# Side-chain swaps in a nanobody against an Artemisia protease inhibitor

The target is the trypsin/subtilisin inhibitor from Artemisia annua.

Target sequence: MAPWPPCTSEDQKYDVYKTWPELLGVTGYEACKVIEKWNSNIKAVPIVWNMIRTMDWCTNRVWVNLDKPDGVVVEVPKIG

Starting nanobody, numbered sequentially along the chain: EVQLVESGGGLVQPGRSLTLSCAASGFLSDSDPSGWYRQAPGKQRELVAAIQEDNTRYIDSVRGRFTISRDNAKNSIYLQMNSLRPEDTALYYCARAEFDDSGYFDKQYWGQGTQVTVSS

Folding the sequences together gives this model.
């Protein structure tokens, strides 16, 4: 269990509008590692693209949209 | 374990209304989002409406016509469908996502579906 800081909508020291277009087609596991290495305060959350997610907007989270469980990234990841 | 059972589907004329119900077994937290999907023949299943606590969201084609709601005492969610169109014909599924304490997606539960047919 790795506690994640609660969702926040506050601005951050990093660019909260950053995207990761290079991660399209990358495995969810590797994509999450890349995102979290970029900044350790960000939680990368893998989720199948058509699943329901929470309705908050978090400057410290990236939804990593996958084609299937343990699949590959099908949408450019972005903070939110 | 959570089981979801939809009801309320049927055959209706265009312009009429239906209310779909989804009763859940087991514990349901308001903090976990729930929603309704639909799947027409030959199409991908699409999220139609979702609810989490007091927040609701809808796809553009149903906004203003459909309303999702929740009754915590009955452990149920509903979809009020007004001004139905033939394009709304689909198998409608209730769904509920669970997230763990760390905010990771864990699992999504699905019902068996209830058929809505809108025919002139």
């Amino acid at each position: 269990m790795a506690p994640w800081p609660p969702c926040t909508s506050e601005d951050q020291k990093y660019d909260v509008y950053k995207t990761w277009p290079e991660l399209l087609g990358v495995t969810g596991y590797e994509a999450c590692k890349v995102i979290e290495k970029w900044n350790s305060n960000i939680k990368a959350v893998p989720i199948v693209w058509n699943m329901i997610r929470t309705m908050d907007w978090c400057t410290n989270r990236v939804w990593v949209n996958l084609d299937k469980p343990d699949g590959v990234v099908v949408e450019v990841p972005k903070i939110g | 374990e959570v089981q979801l059972v939809e009801s309320g589907g049927g055959l209706v004329q265009p312009g009429r209304s239906l209310t779909l119900s989804c009763a859940a077994s087991g514990f349901l937290s308001d903090s976990d989002p729930s929603g309704w999907y639909r799947q027409a023949p030959g199409k991908q299943r699409e999220l139609v409406a979702a609810i989490q606590e007091d927040n609701t969201r809808y796809i553009d084609s149903v906004r203003g016509r459909f309303t999702i709601s929740r009754d915590n005492a009955k452990n149920s969610i509903y979809l009020q469908m007004n001004s139905l169109r033939p394009e709304d014909t689909a198998l409608y599924y209730c769904a509920r996502a669970e997230f763990d304490d760390s905010g990771y997606f864990d699992k999504q539960y699905w019902g068996q579906g209830t058929q809505v047919t809108v025919s002139s």

Every structure and every effect on binding described here is a computed prediction, not a measurement.

## CDR1 and CDR3 around target residues M51 to T54

Round 1 makes the swap P33→S in the binder's CDR1, and the variant ranks far lower than the starting design. Proline rests against I52 and T54 in a target loop, whereas with serine the binder cannot be placed reliably. Proline's ring both offers a nonpolar surface and restrains the backbone, and serine may be missing either property.

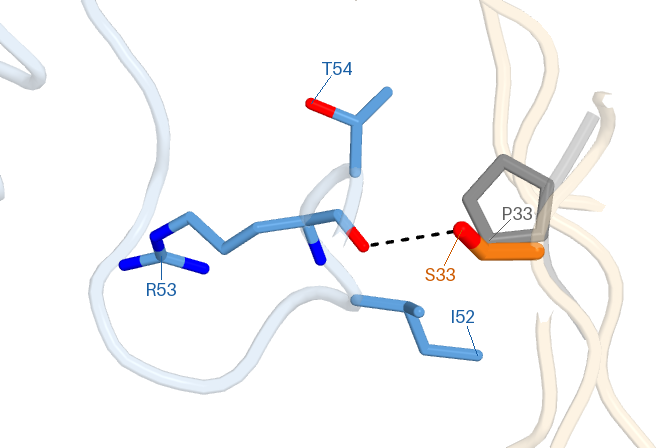
P33→S near target I52, R53 and T54, with the old side chain in gray, the new one in orange and target residues in blue. Throughout, dashed lines are the polar contacts of just the one model drawn; the text follows the consensus of the predictions, so the two can differ.

Round 2 tries Q108→A in CDR3, which is predicted to be harmless. Glutamine touches target M51 and I52 and hydrogen-bonds to the I52 backbone, while alanine keeps only the M51 contact. The lost interactions seem dispensable in this setting, but nothing is gained, so the starting design remains the parent sequence.

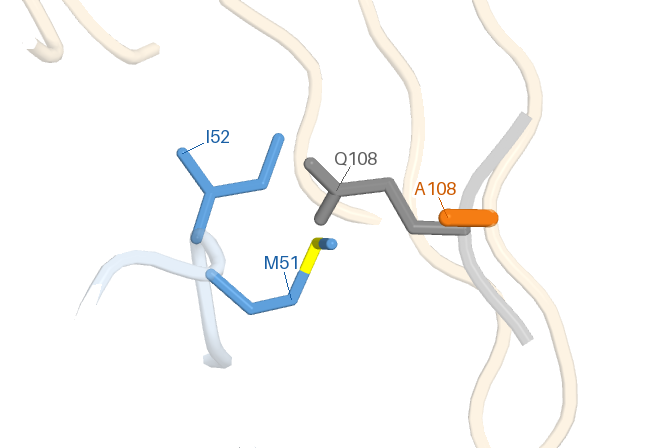
Q108→A beside target M51 and I52.

In round 3, F105→Y in CDR3 makes predicted binding much weaker. Phenylalanine lies against target I47 and M51, and the tyrosine variant yields no trustworthy complex. The only addition is a hydroxyl, which suggests that this nonpolar patch accommodates a polar group poorly.

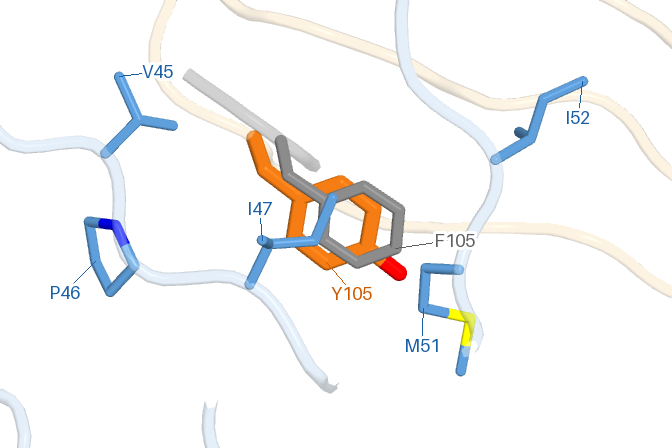
F105→Y with target V45, P46, I47, M51 and I52.

Round 4, F99→W in CDR3, comes out far behind in the prediction. The phenyl ring sits among target I47, R53, T54 and W63, where strands meet the loop. With tryptophan the binding geometry is uncertain, perhaps because the larger double ring does not fit the same space.

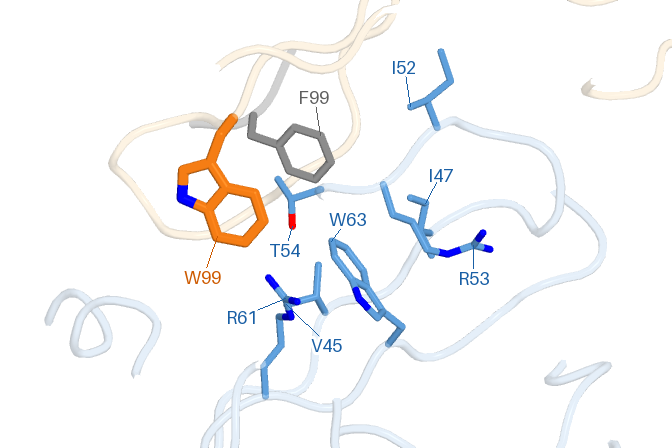
F99→W among target I47, R53, T54, W63 and their neighbours.

Round 5 tests P33→R, which is expected to reduce affinity sharply. A long, charged side chain replaces the ring that meets target I52 and T54, and no dependable arrangement emerges. Since both a small and a large polar residue fare badly, proline's compact, rigid shape probably matters.

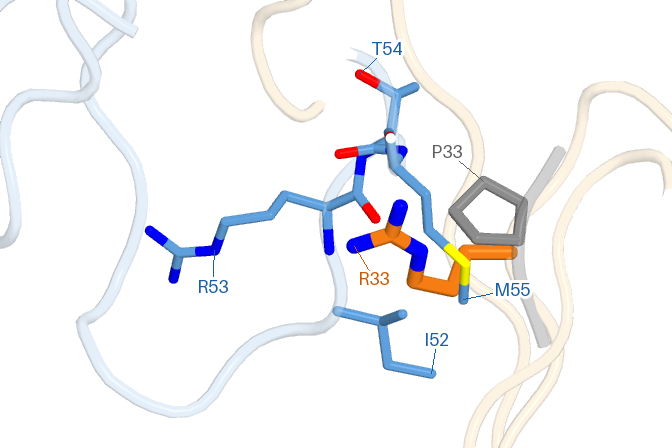
P33→R laid onto the parent's pose, near target I52, R53, T54 and M55.

In round 6, A97→M at the base of CDR3 is predicted to be very harmful. Alanine's methyl group touches target I52, and the methionine variant finds no convincing position on the target. When so short a side chain already reaches its partner, there may be no room for a longer one.

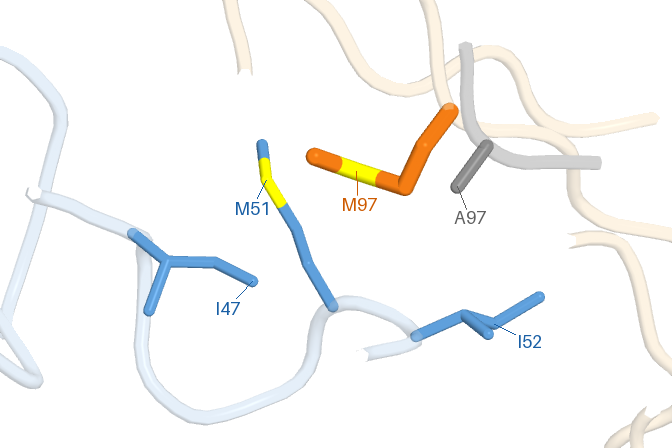
A97→M beside target I47, M51 and I52.

## CDR2 at target M55 and the aromatic residues of CDR3

Round 7 introduces N55→R in the binder's CDR2, and the design ranks higher. Both residues contact the target's M55, so a new partner does not explain the gain. One possibility is that arginine's long, flexible stem lies more snugly along the methionine. The swap becomes part of the parent sequence.

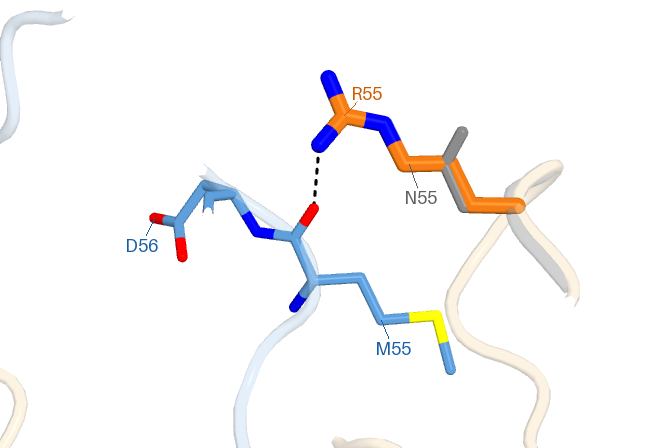
Binder N55→R beside target M55 and D56.

With F99→Y in round 8, predicted binding is stronger. The ring stays against target R53, T54 and W63, gives up I47, and adds a hydrogen bond to the I52 backbone. Elsewhere, binder Y37 loses its own bond to that backbone, while binder Y104 now touches and hydrogen-bonds to target W4. The likely lesson is that a hydroxyl can pay off when a polar partner lies within reach. Y99 is carried forward with R55.

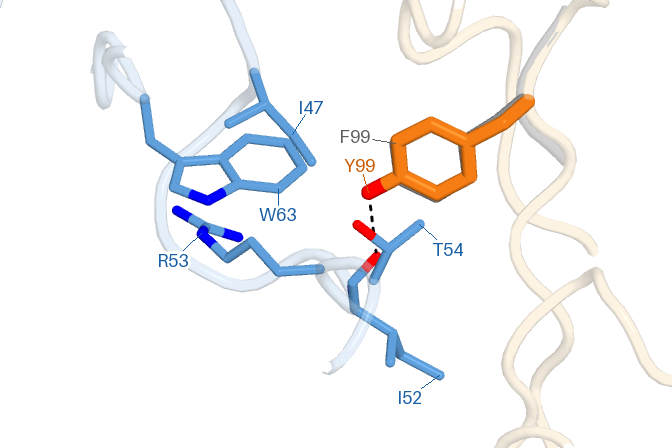
F99→Y among target I47, I52, R53, T54 and W63.

Round 9 makes the swap Y99→W, which ranks far below the new parent sequence. Tryptophan keeps target T54 and W63 and reaches V45, but loses R53 and the bond to the I52 backbone. Its neighbours adjust: binder Y37 regains that backbone bond and P33 meets target R53, while binder L47 leaves target I52 and Y104 leaves target W4. Together with round 4, this points to a site sized for a single ring.

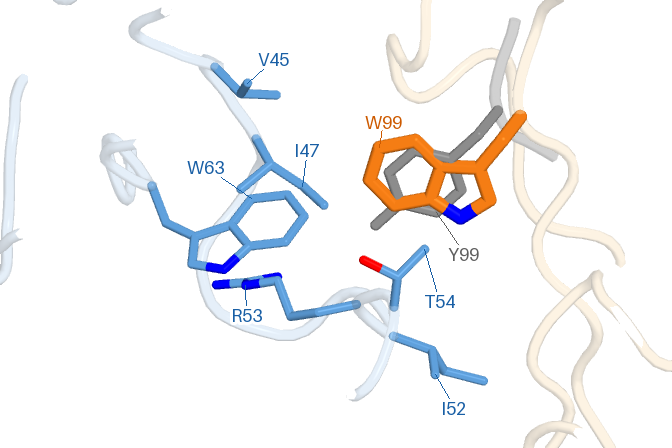
Y99→W with target V45, I47, I52, R53, T54 and W63.

In round 10, F105→W is expected to reduce affinity greatly. Phenylalanine's fit against target I47 and M51 gives way to a complex too uncertain to interpret. Tryptophan is also aromatic and largely nonpolar, so its bulk or its polar ring NH may be the obstacle.

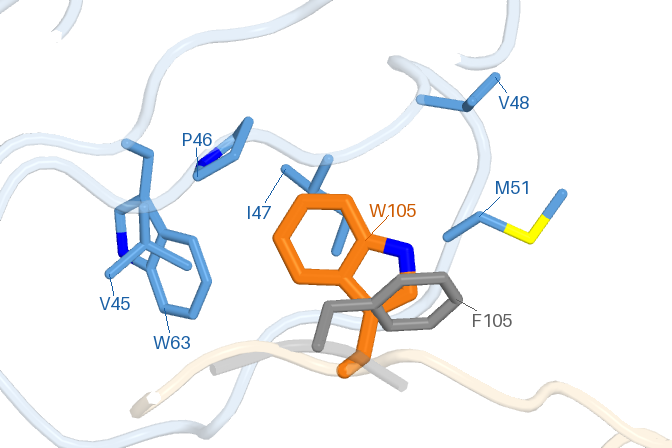
F105→W laid onto the parent's pose, near target I47, M51 and surrounding residues.

Round 11 tries R55→S, and the variant falls far behind in the prediction. Arginine leans on target M55, whereas serine makes no lasting contact with the target. Over in CDR3, binder Y104 also loses its hold on target W4 and V45. Serine appears too short to bridge the gap, and losing that support may shift the binder more widely.

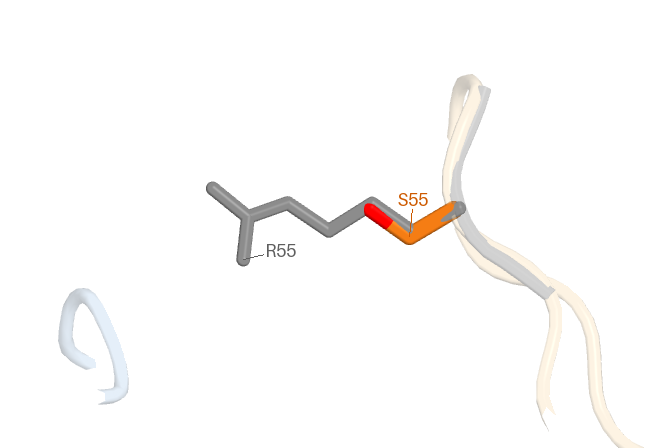
R55→S, with the parent binder laid onto the variant's pose and no target residue close enough to draw.

Round 12 repeats F105→Y on the current parent sequence, where it is predicted to be strongly harmful. Tyrosine keeps target I47 but loses M51. Also gone are the contact of binder L47 with target I52, the bond from the binder's S102 backbone to target K43, and the bond from binder Y104 to target W4. A hydroxyl that helps at position 99 thus hurts at 105, plausibly because it finds no partner there.

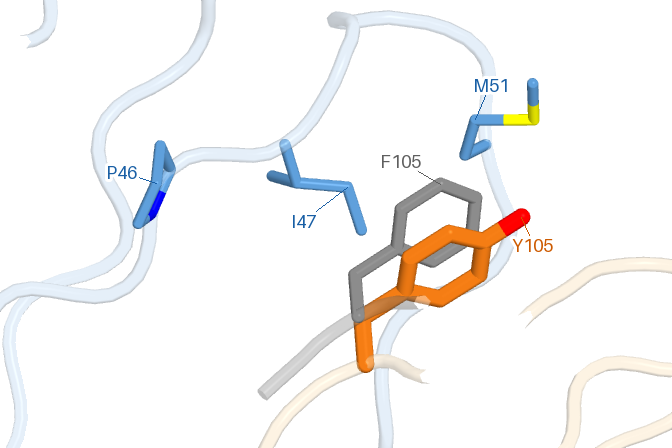
F105→Y beside target P46, I47 and M51.

## The target's M51 to M55 loop and the K43 strand

Round 13 returns to Q108→A, and predicted binding is much weaker. As in round 2, alanine retains target M51 and loses both the contact and the backbone bond with I52. This time binder Y104 also parts from target W4, and binder F105 from target I47. The parent sequence now carries R55 and Y99, so either could be behind the difference. Perhaps the bond from Q108 matters more once binder Y37 no longer holds the I52 backbone. A swap tolerated in one sequence needs checking again in another.

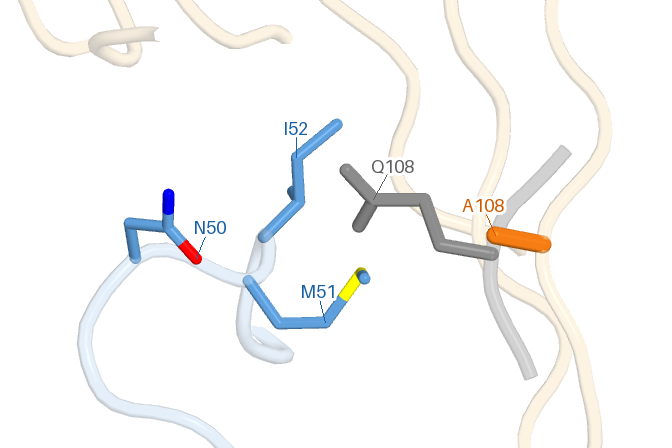
Q108→A with target N50, M51 and I52.

In round 14, R55→Y ranks far lower. Arginine reaches target M55, but with tyrosine the prediction settles on no clear binding mode. Size alone seems insufficient here, as a stiff ring may be unable to follow the methionine the way a flexible chain can.

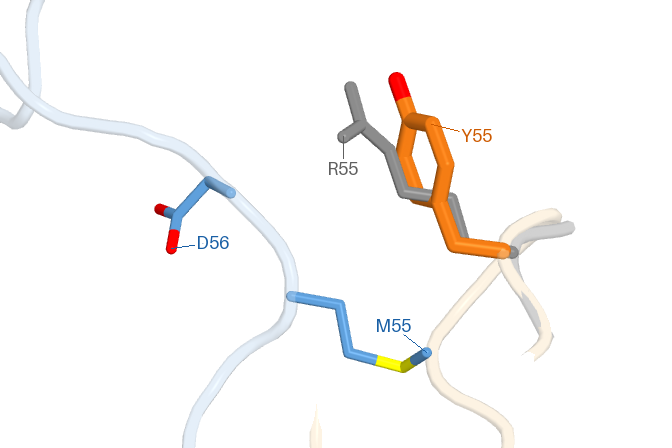
R55→Y laid onto the parent's pose, beside target M55 and D56.

Round 15 tests Y104→E in CDR3, which comes out about level in the prediction. Tyrosine touches target W4, K43 and V45 and hydrogen-bonds to W4. Glutamate contacts only K43, forming a salt bridge with it, and the backbone bond from binder S102 to that lysine disappears. The charge pair seems to make up for what is lost. With no net gain, the parent sequence keeps Y104.

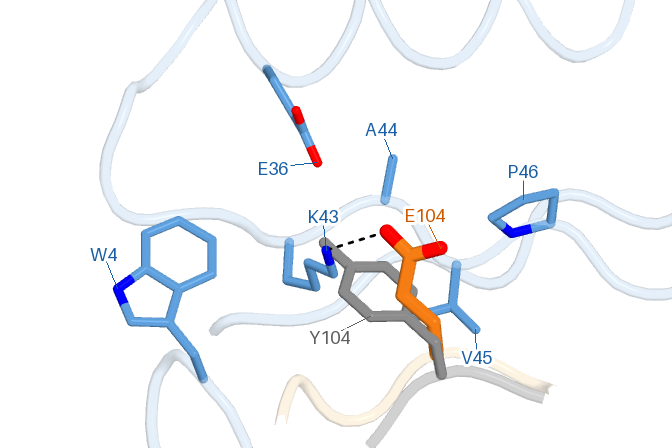
Y104→E with target W4, E36, K43, A44, V45 and P46.

Round 16, Q108→I, is predicted to be very harmful. Glutamine lies along target M51 and I52, while the isoleucine variant has no reliable placement. Although those neighbours are nonpolar, isoleucine cannot supply the hydrogen bond to the I52 backbone, and its branched shape may also crowd the site.

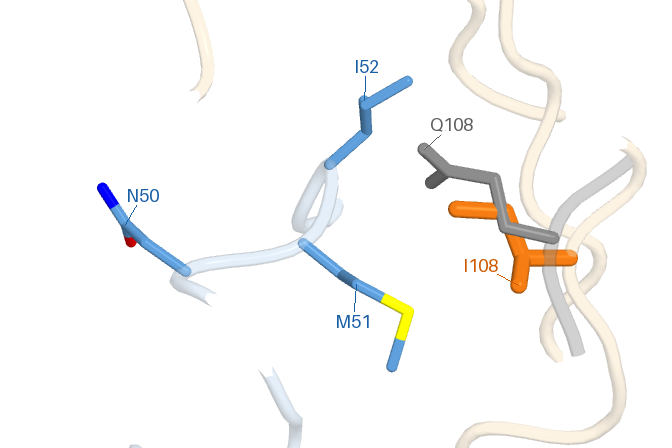
Q108→I beside target N50, M51 and I52.

## The base of CDR3

Round 17 makes the swap E98→V, which is expected to enhance affinity. Neither residue touches the target consistently, so the contacts do not explain the result. Position 98 lies between binder A97 and Y99, and valine's preference for an extended backbone might help hold that stretch in place. The swap is kept.

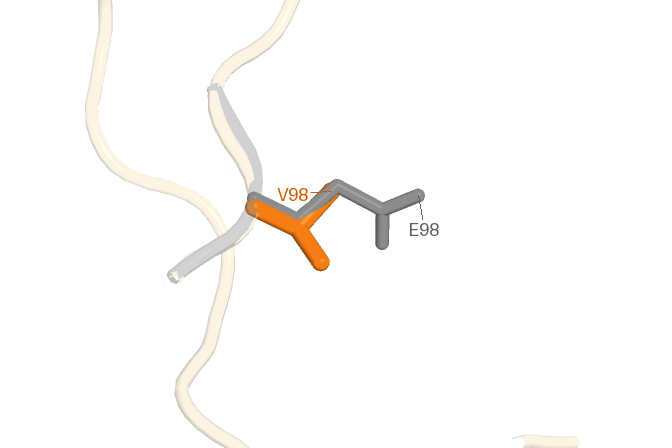
E98→V, with no target residue close enough to draw.

## The interface as a whole

The best design of the series carries N55→R + E98→V + F99→Y. It ranks far higher than the starting design, and its interface is predicted with confidence.

Final sequence: EVQLVESGGGLVQPGRSLTLSCAASGFLSDSDPSGWYRQAPGKQRELVAAIQEDRTRYIDSVRGRFTISRDNAKNSIYLQMNSLRPEDTALYYCARAVYDDSGYFDKQYWGQGTQVTVSS

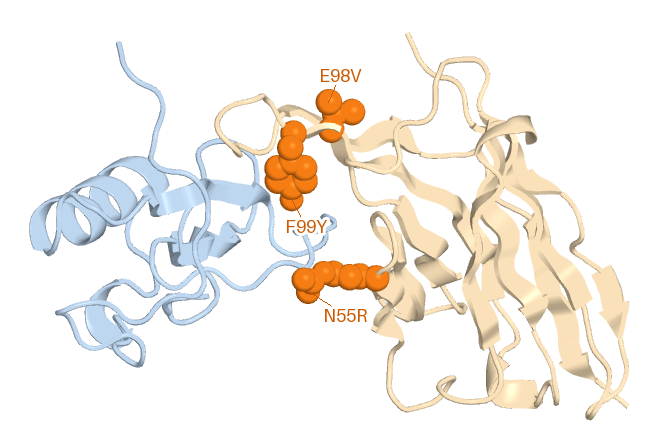
The final complex, with the target in pale blue, the binder in pale orange and the side chains from N55→R + E98→V + F99→Y as orange spheres.

The predictions favor a binder that covers the target's W49 to M55 loop, meeting its nonpolar side chains while hydrogen-bonding to its backbone. In the final model, binder Y99 and Q108 bond to the backbone of target I52, binder Y37 to that of N50, and binder Q52, R55 and R57 to that of M55. The binder's framework adds surface, with Y37 and L47 against target I52, W110 against M51 and Q44 against W49.

The preferred side chains are a rigid proline at 33, a long, flexible arginine at 55, a small alanine at 97, tyrosine at 99, plain phenylalanine at 105 and a hydrogen-bonding glutamine at 108. Valine is favored over glutamate at 98, apparently through an indirect effect. Position 104 is more permissive, accepting either tyrosine or glutamate opposite target K43.

The predictions argue against extra bulk at 97, tryptophan at 99 or 105, and a hydroxyl on the ring at 105. They also disfavor serine or arginine at 33, serine or tyrosine at 55 and, once R55 and Y99 are present, giving up the glutamine at 108.